Antibody recognition of a helix-turn-helix type 11 domain-containing protein

The target is a helix-turn-helix type 11 domain-containing protein from Comamonadaceae.

Target sequence: MTFVRPPEKTPEKTLEKTPEKTPNLIITLLRAAPDATISELAQKLGKSDSAIERAIRKLRAEGKLTRIGPAKGGRWQVMG

Starting Fv, with heavy (HC) and light (LC) chains each numbered sequentially: VH: EVQLVESGGGLVQPGGSLRLSCAASGFDLLFHAMHWVRQAPGKGLEWVASIVTLLDKTSYADSVKGRFTISADTSKNTAYLQMNSLRAEDTAVYYCARLDQGDDHYWGQGTLVTVSS VL: DIQMTQSPSSLSASVGDRVTITCRASQSIDVFVAWYQQKPGKAPKLLIYSNDNLASGVPSRFSGSRSGTDFTLTISSLQPEDFATYYCQQDLYYPYTFGQGTKVEIK

Here is the predicted structure of the unmutated complex.
Amino acid sequence: MTFVRPPEKTPEKTLEKTPEKTPNLIITLLRAAPDATISELAQKLGKSDSAIERAIRKLRAEGKLTRIGPAKGGRWQVMG
Amino acid sequence: EVQLVESGGGLVQPGGSLRLSCAASGFDLLFHAMHWVRQAPGKGLEWVASIVTLLDKTSYADSVKGRFTISADTSKNTAYLQMNSLRAEDTAVYYCARLDQGDDHYWGQGTLVTVSS
Amino acid sequence: DIQMTQSPSSLSASVGDRVTITCRASQSIDVFVAWYQQKPGKAPKLLIYSNDNLASGVPSRFSGSRSGTDFTLTISSLQPEDFATYYCQQDLYYPYTFGQGTKVEIK
């Protein structure tokens, strides 16, 4: 992952967030943008399309993510 | 804890400009969508704009396209709404919100914008 | 854009009444409806997400259901703290859109 996280400019003891692992980032982003494409996620997360596809497949197998609607133009539903 | 605090509201003349700020704490706004929702006095809620910060995706209501610009500054963990060419019908309380799908909705307390000659 | 047509615009009810509020989406939005409660001078509060999931801390007298593109918020036994304005919202497609609101008043 090639995320650049801005360093904390002043101490803020409770709230510095580091980049999460890729599956958690995908979940977070799909809650915010359920229409995001694999290509958009791959580009912004610095991963190949196939790496994102594998992560999504794992999330679906774990029951954390499902697809609503057609393959093209559908949306992601984050489960519970 | 997640908190959103709006600021920058006030009285402005038609045709004027104003910039609203939404300071976020308790999460990194880089990985979320931030929304502006407004409510004219005595009226309902109207979604205005959103930014999905990491994906660099912005969306606008037709009523504000070309006049308003949503942005974010991740180093300050703050979203902004630049409002130009203000009209009387833009008078409202402006809320910032994180409206990710699921249980994790957060709203600020709002900042009043009054557009009056 | 998806229109959310909410009805009624207002209603009067007594404590203990069953109250229903409806929203119709102008096109299919699957389950992607949220319901909010708003009291005067306050920000909206999430009640229901994804049609029928109760938000944390929301009493079980609130429930959501759908039939096609018609969505319903039900309050099974109205309580004094439930007098407020209620909004539906679709969150499937940008721009996200709200219903016009339903004011629930004491009879």

All structures and binding effects described here are computed, not measured.

(1) The first candidate carries HC D56R, at a CDR-H2 position with no steady target contact in the starting design. The variant should bind about as well as that design, which remains the template. The charge reversal yields no reliable pose, so the contacts of the arginine are unknown.

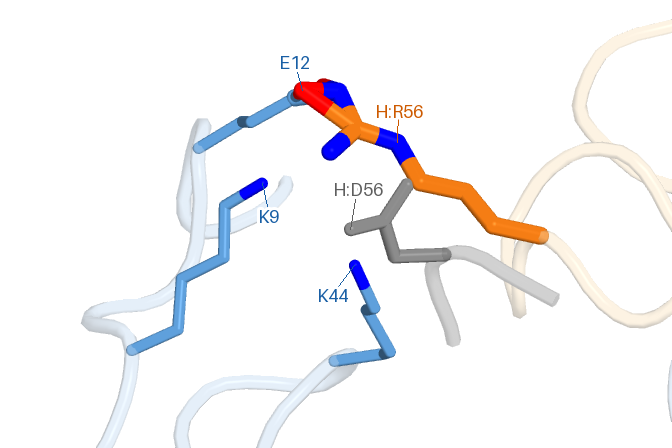
HC D56R near target K9, E12 and K44, with the old side chain gray, the new one orange and target residues blue. These views use one predicted model apiece and draw its polar contacts as dashes; only those that persist from model to model count as bonds in the text.

(2) In HC K57R/LC L92F, the CDR-H2 lysine being replaced forms salt bridges with target D35 and E40, while the CDR-L3 leucine packs against target R75 and hydrogen-bonds to it through its backbone. With both mutations, we expect tighter binding, and this candidate becomes the template. The new residues keep the salt bridges and both R75 contacts. HC L55 takes over the packing against target E40, and HC V52 moves from target A33 to A32. Arginine may span two carboxylates better, and an aromatic ring suits the flat guanidinium of R75, but neither contribution is isolated.

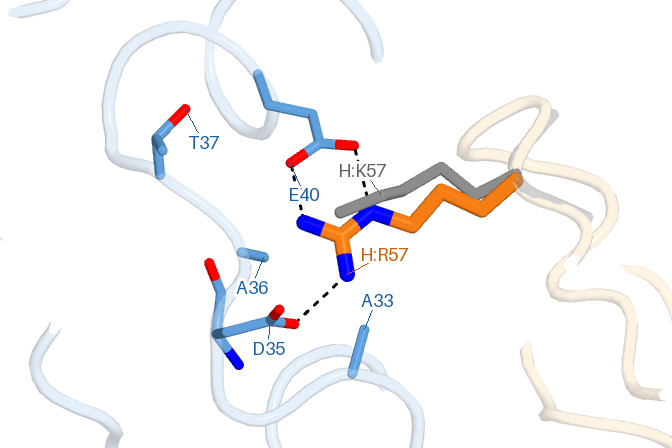
HC K57R with target D35, E40 and their neighbors.

(3) HC V52L lengthens a CDR-H2 side chain that rests on target A32. The predicted result is a neutral change, and the template stands. Leucine meets the same alanine, which probably offers little further surface to bury.

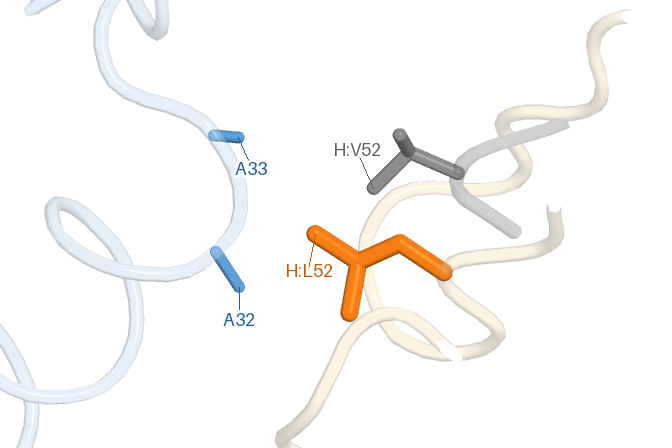
HC V52L beside target A32 and A33.

(4) HC L30T/LC S50A alters a CDR-H1 leucine without a steady contact and a CDR-L2 serine that grazes target Q77. Modelled binding holds steady, and neither mutation is kept. Threonine stays clear of the target, and alanine only grazes Q77. Elsewhere, HC Q101 gains packing with target Q77 and LC F32 with target R75, while HC L55 leaves target E40.

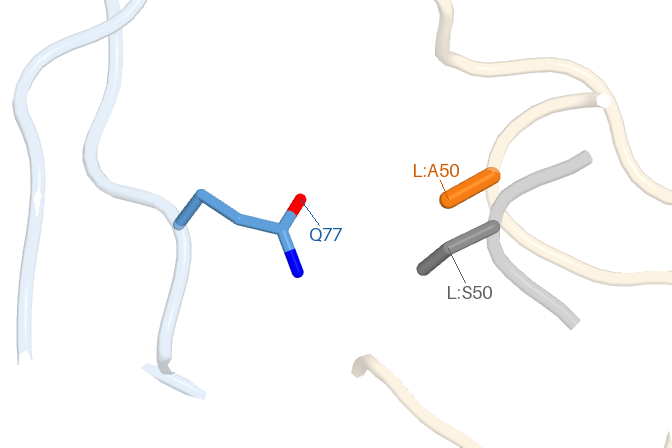
LC S50A beside target Q77.

(5) HC Q101D/G102Y changes adjacent CDR-H3 residues. The glutamine packs against target R31, shares a backbone hydrogen bond with it, and hydrogen-bonds to the backbone of target W76 and V78; the glycine has no steady contact. This variant should bind far more weakly than the template and is discarded. No dependable pose emerges. The shorter aspartate may fail to replace the glutamine's bonds, or tyrosine may crowd the loop.

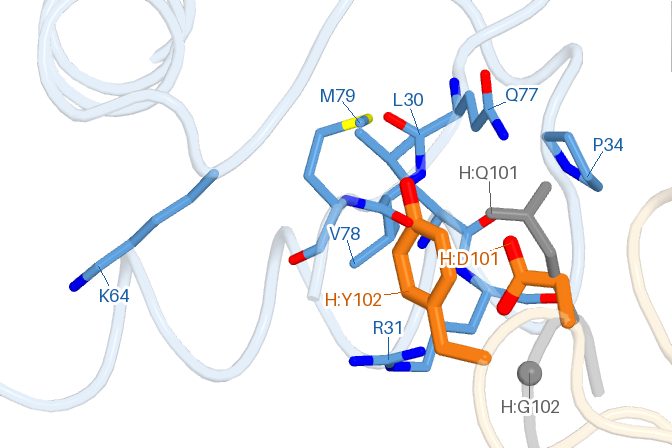
HC Q101D/G102Y laid onto the template's pose, near target R31, P34, Q77 and V78.

(6) HC F31Y adds a hydroxyl to a CDR-H1 ring lying against target L15 and L25. Here the prediction is tighter binding, and the candidate becomes the template. Tyrosine keeps only the L25 contact, while HC Q101 gains packing with target Q77. The hydroxyl may suit a partly exposed edge of this hydrophobic patch, but the contacts do not clearly explain the gain.

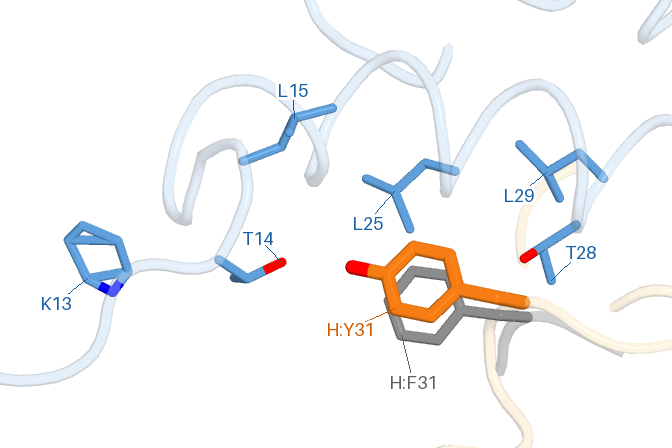
HC F31Y among target L15, L25, T28 and L29.

(7) HC D56Y/LC F92D replaces an aspartate that now forms a salt bridge with target K44, along with the phenylalanine on target R75. The computed outcome is a setback, so the template stays. The pose shifts: HC Y56 only brushes K44, LC D92 packs and forms a salt bridge with R75 but loses the backbone hydrogen bond, and HC Y31 reaches target L29. Since HC D56R is tolerated in candidate 1, the change at LC 92 is a plausible cause, though it is not tested alone.

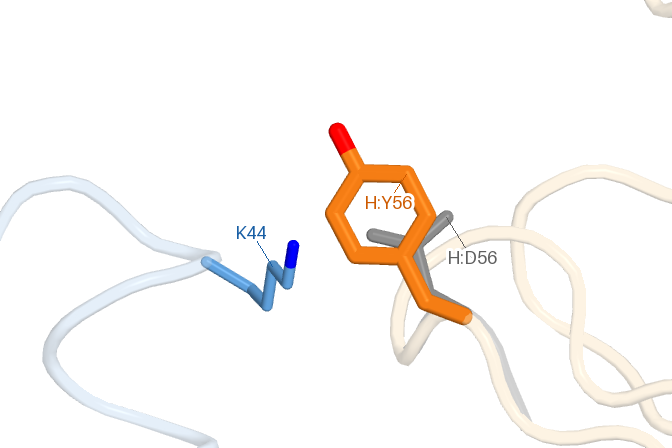
HC D56Y near target K44, with the template laid onto the new pose.

(8) HC L29I/D103P changes one residue in CDR-H1 and one in CDR-H3, neither in steady contact with the target. Predicted binding improves, and both mutations enter the template. Isoleucine makes no steady contact, and proline just reaches target R31. HC Q101 gains packing with target P34 but gives up packing with R31 and Q77 and its bond to the W76 backbone. Proline might preorganize CDR-H3, or isoleucine might better support CDR-H1; the contacts do not settle the matter.

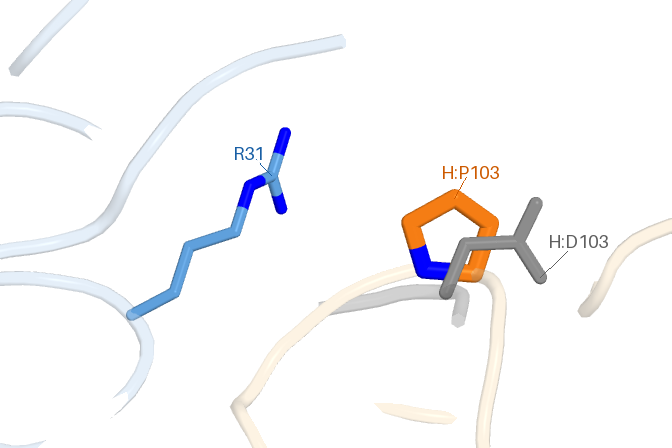
HC D103P near target R31, with the preceding template laid onto the new pose.

(9) HC A33G/LC A55E removes a CDR-H1 methyl group that packs against target A32 and adds a charge at a noncontacting CDR-L2 position. The variant should match the template in affinity and is not adopted. Glycine hardly reaches A32, and glutamate finds no partner. HC V52 closes on target A32 and HC R57 on target A33, perhaps compensating, while HC Q101 shifts its packing from target P34 to R31.

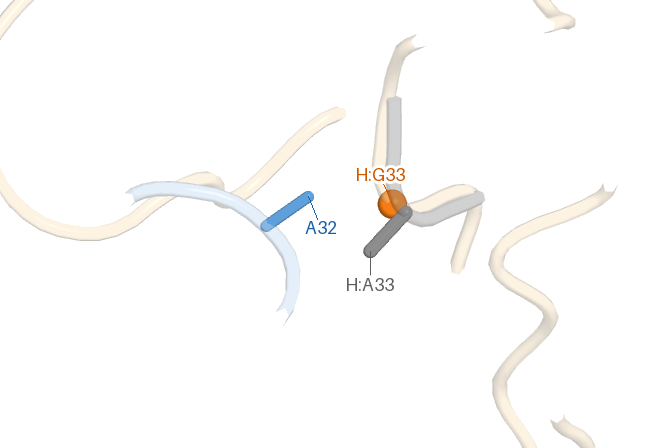
HC A33G opposite target A32.

(10) HC V52F/LC N53L replaces a valine now in light contact with target A32 and a CDR-L2 asparagine at the fringe of target Q77. With this pair, we expect much looser binding, and the template is retained. The pose is uncertain. HC 52 accepts leucine but may lack room for a rigid ring, although the LC mutation could equally be responsible.

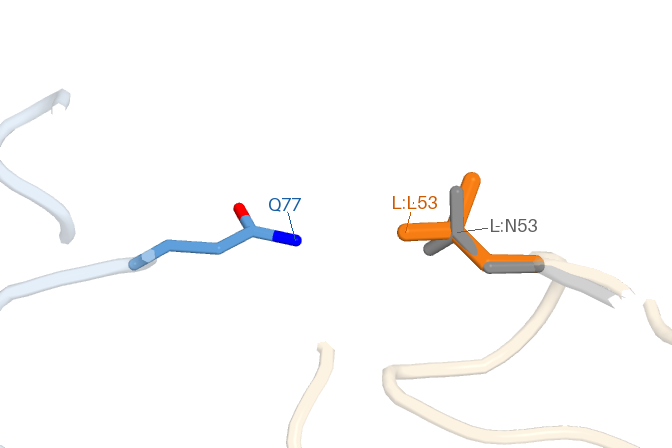
LC N53L near target Q77, laid onto the template's pose.

(11) HC L54Y/G102A enlarges a CDR-H2 leucine that packs against target L29 and K44, and a glycine that skims target R31. The modelled effect is neutral, and neither is carried forward. Tyrosine extends the packing to target L25 and L45, and alanine packs against R31. CDR-H1 picks up contacts with target E16 and T18, but HC H32 leaves target T28. The broader interface brings no predicted benefit, perhaps because rearrangement offsets it.

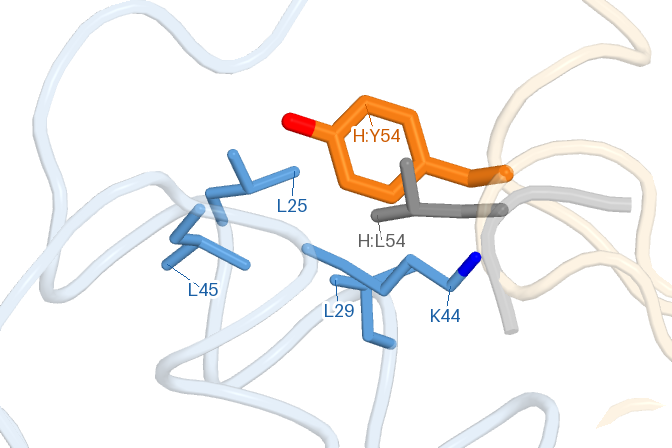
HC L54Y with target L25, L29, K44 and L45.

(12) HC L54G/LC F92W strips the side chain from that same leucine and enlarges the ring on target R75. Computed binding deteriorates, leaving the template in place. In a shifted pose, glycine loses target L29 and scarcely meets K44, while tryptophan preserves both R75 contacts and LC F32 gains target P34. Lost hydrophobic packing at HC 54 is the likelier cause, though tryptophan may contribute.

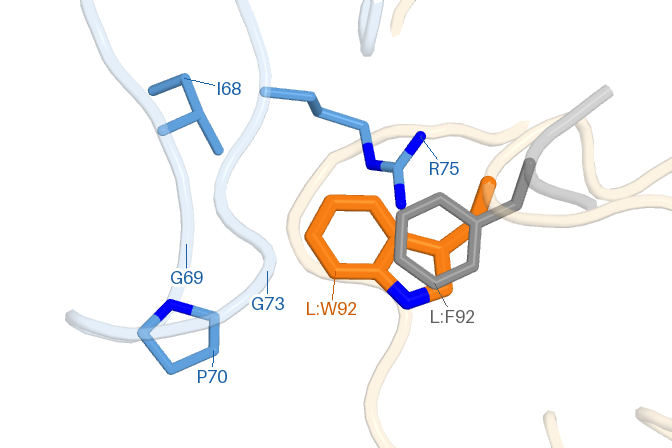
LC F92W with target I68, P70 and R75.

(13) HC V52L returns, now in a template whose valine only grazes target A32. The variant should again bind about equally well and is set aside. Leucine packs against A32, but HC A33 loses its own contact there, suggesting that one contact simply replaces another.

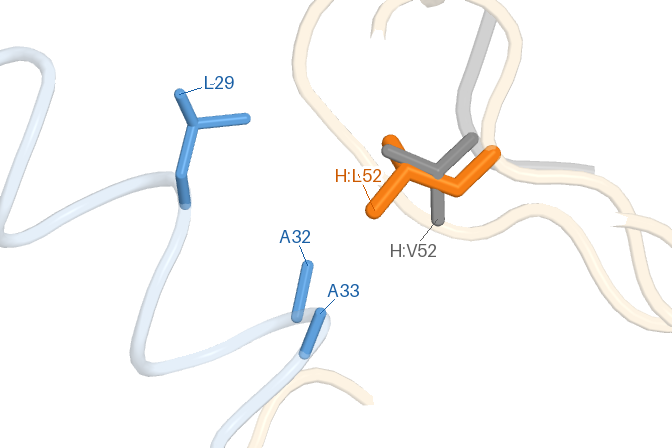
HC V52L near target L29, A32 and A33.

(14) HC Y31L/R57S replaces the ring on target L25 and the arginine bridging target D35 and E40. We expect far weaker binding from this pair, and the template is unchanged. The pose shifts, leucine makes only glancing contacts with target L25, T28, L29 and A32, and serine makes no steady ones. HC H32 and L55 also lose target T28 and E40, respectively. Removing aromatic packing and both salt bridges together probably explains the size of the loss.

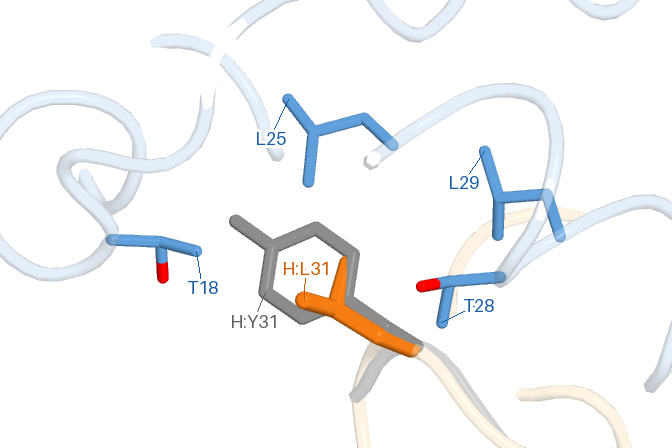
HC Y31L near target T18, L25, T28 and L29, with the template laid onto the new pose.

(15) HC Y31E/A33M changes the CDR-H1 residues that pack against target L25 and A32, respectively. The prediction is a large setback, and the candidate is dropped. Glutamate abandons L25 and only brushes target T28, which HC H32 again loses. Methionine packs against target A32 and A33, and HC Q101 recovers its earlier contacts. A carboxylate probably suits the leucine patch poorly, and methionine may also crowd the helix.

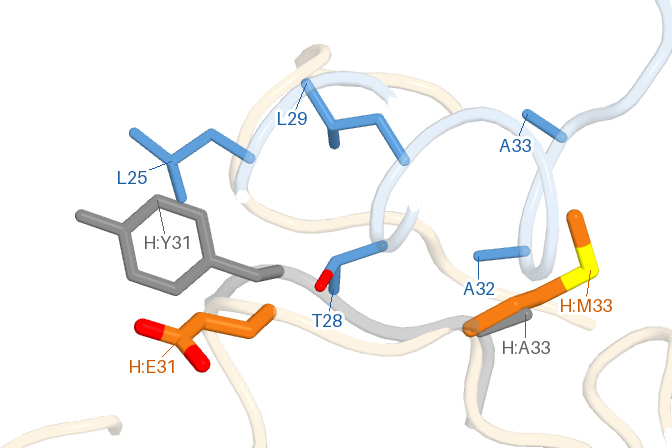
HC Y31E/A33M with target L25, T28, L29, A32 and A33.

The best design is candidate 8, carrying HC L29I/F31Y/K57R/D103P and LC L92F. It has a confidently modelled interface and is predicted to bind far better than the starting Fv.

Final sequence: VH: EVQLVESGGGLVQPGGSLRLSCAASGFDILYHAMHWVRQAPGKGLEWVASIVTLLDRTSYADSVKGRFTISADTSKNTAYLQMNSLRAEDTAVYYCARLDQGPDHYWGQGTLVTVSS VL: DIQMTQSPSSLSASVGDRVTITCRASQSIDVFVAWYQQKPGKAPKLLIYSNDNLASGVPSRFSGSRSGTDFTLTISSLQPEDFATYYCQQDFYYPYTFGQGTKVEIK

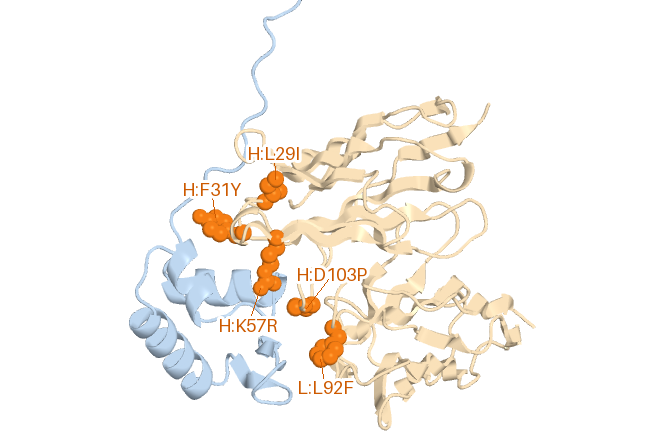
The final complex, with the target pale blue, the binder pale orange and side chains differing from the start as orange spheres.

The predictions favor hydrophobic cover for the helical surface around target L25 and L29: an aromatic residue at HC 31, where tyrosine outperforms phenylalanine, and leucine or tyrosine at HC 54. Target A32 is served by a small residue at HC 33 and valine or leucine at HC 52. Target D35 and E40 call for a positive side chain at HC 57, arginine in the best design. Around target R31 and P34, the favored CDR-H3 keeps D100, the hydrogen-bonding Q101 and a small residue at 102. On the strands, LC D30 and F32 cover target I68, and LC F92 supplies a ring and a backbone hydrogen bond to target R75.

The predictions argue against losing the ring at HC 31, the side chain at HC 54 or the charge at HC 57, and against aspartate at HC 101 or LC 92, methionine at HC 33 and aromatic bulk at HC 52 or 102. Each warning rests on a paired mutation and is therefore provisional. Extra contacts alone do not ensure better predicted binding; the favored designs preserve the hydrophobic packing, the salt bridges to target D35 and E40, and the backbone hydrogen bonds together.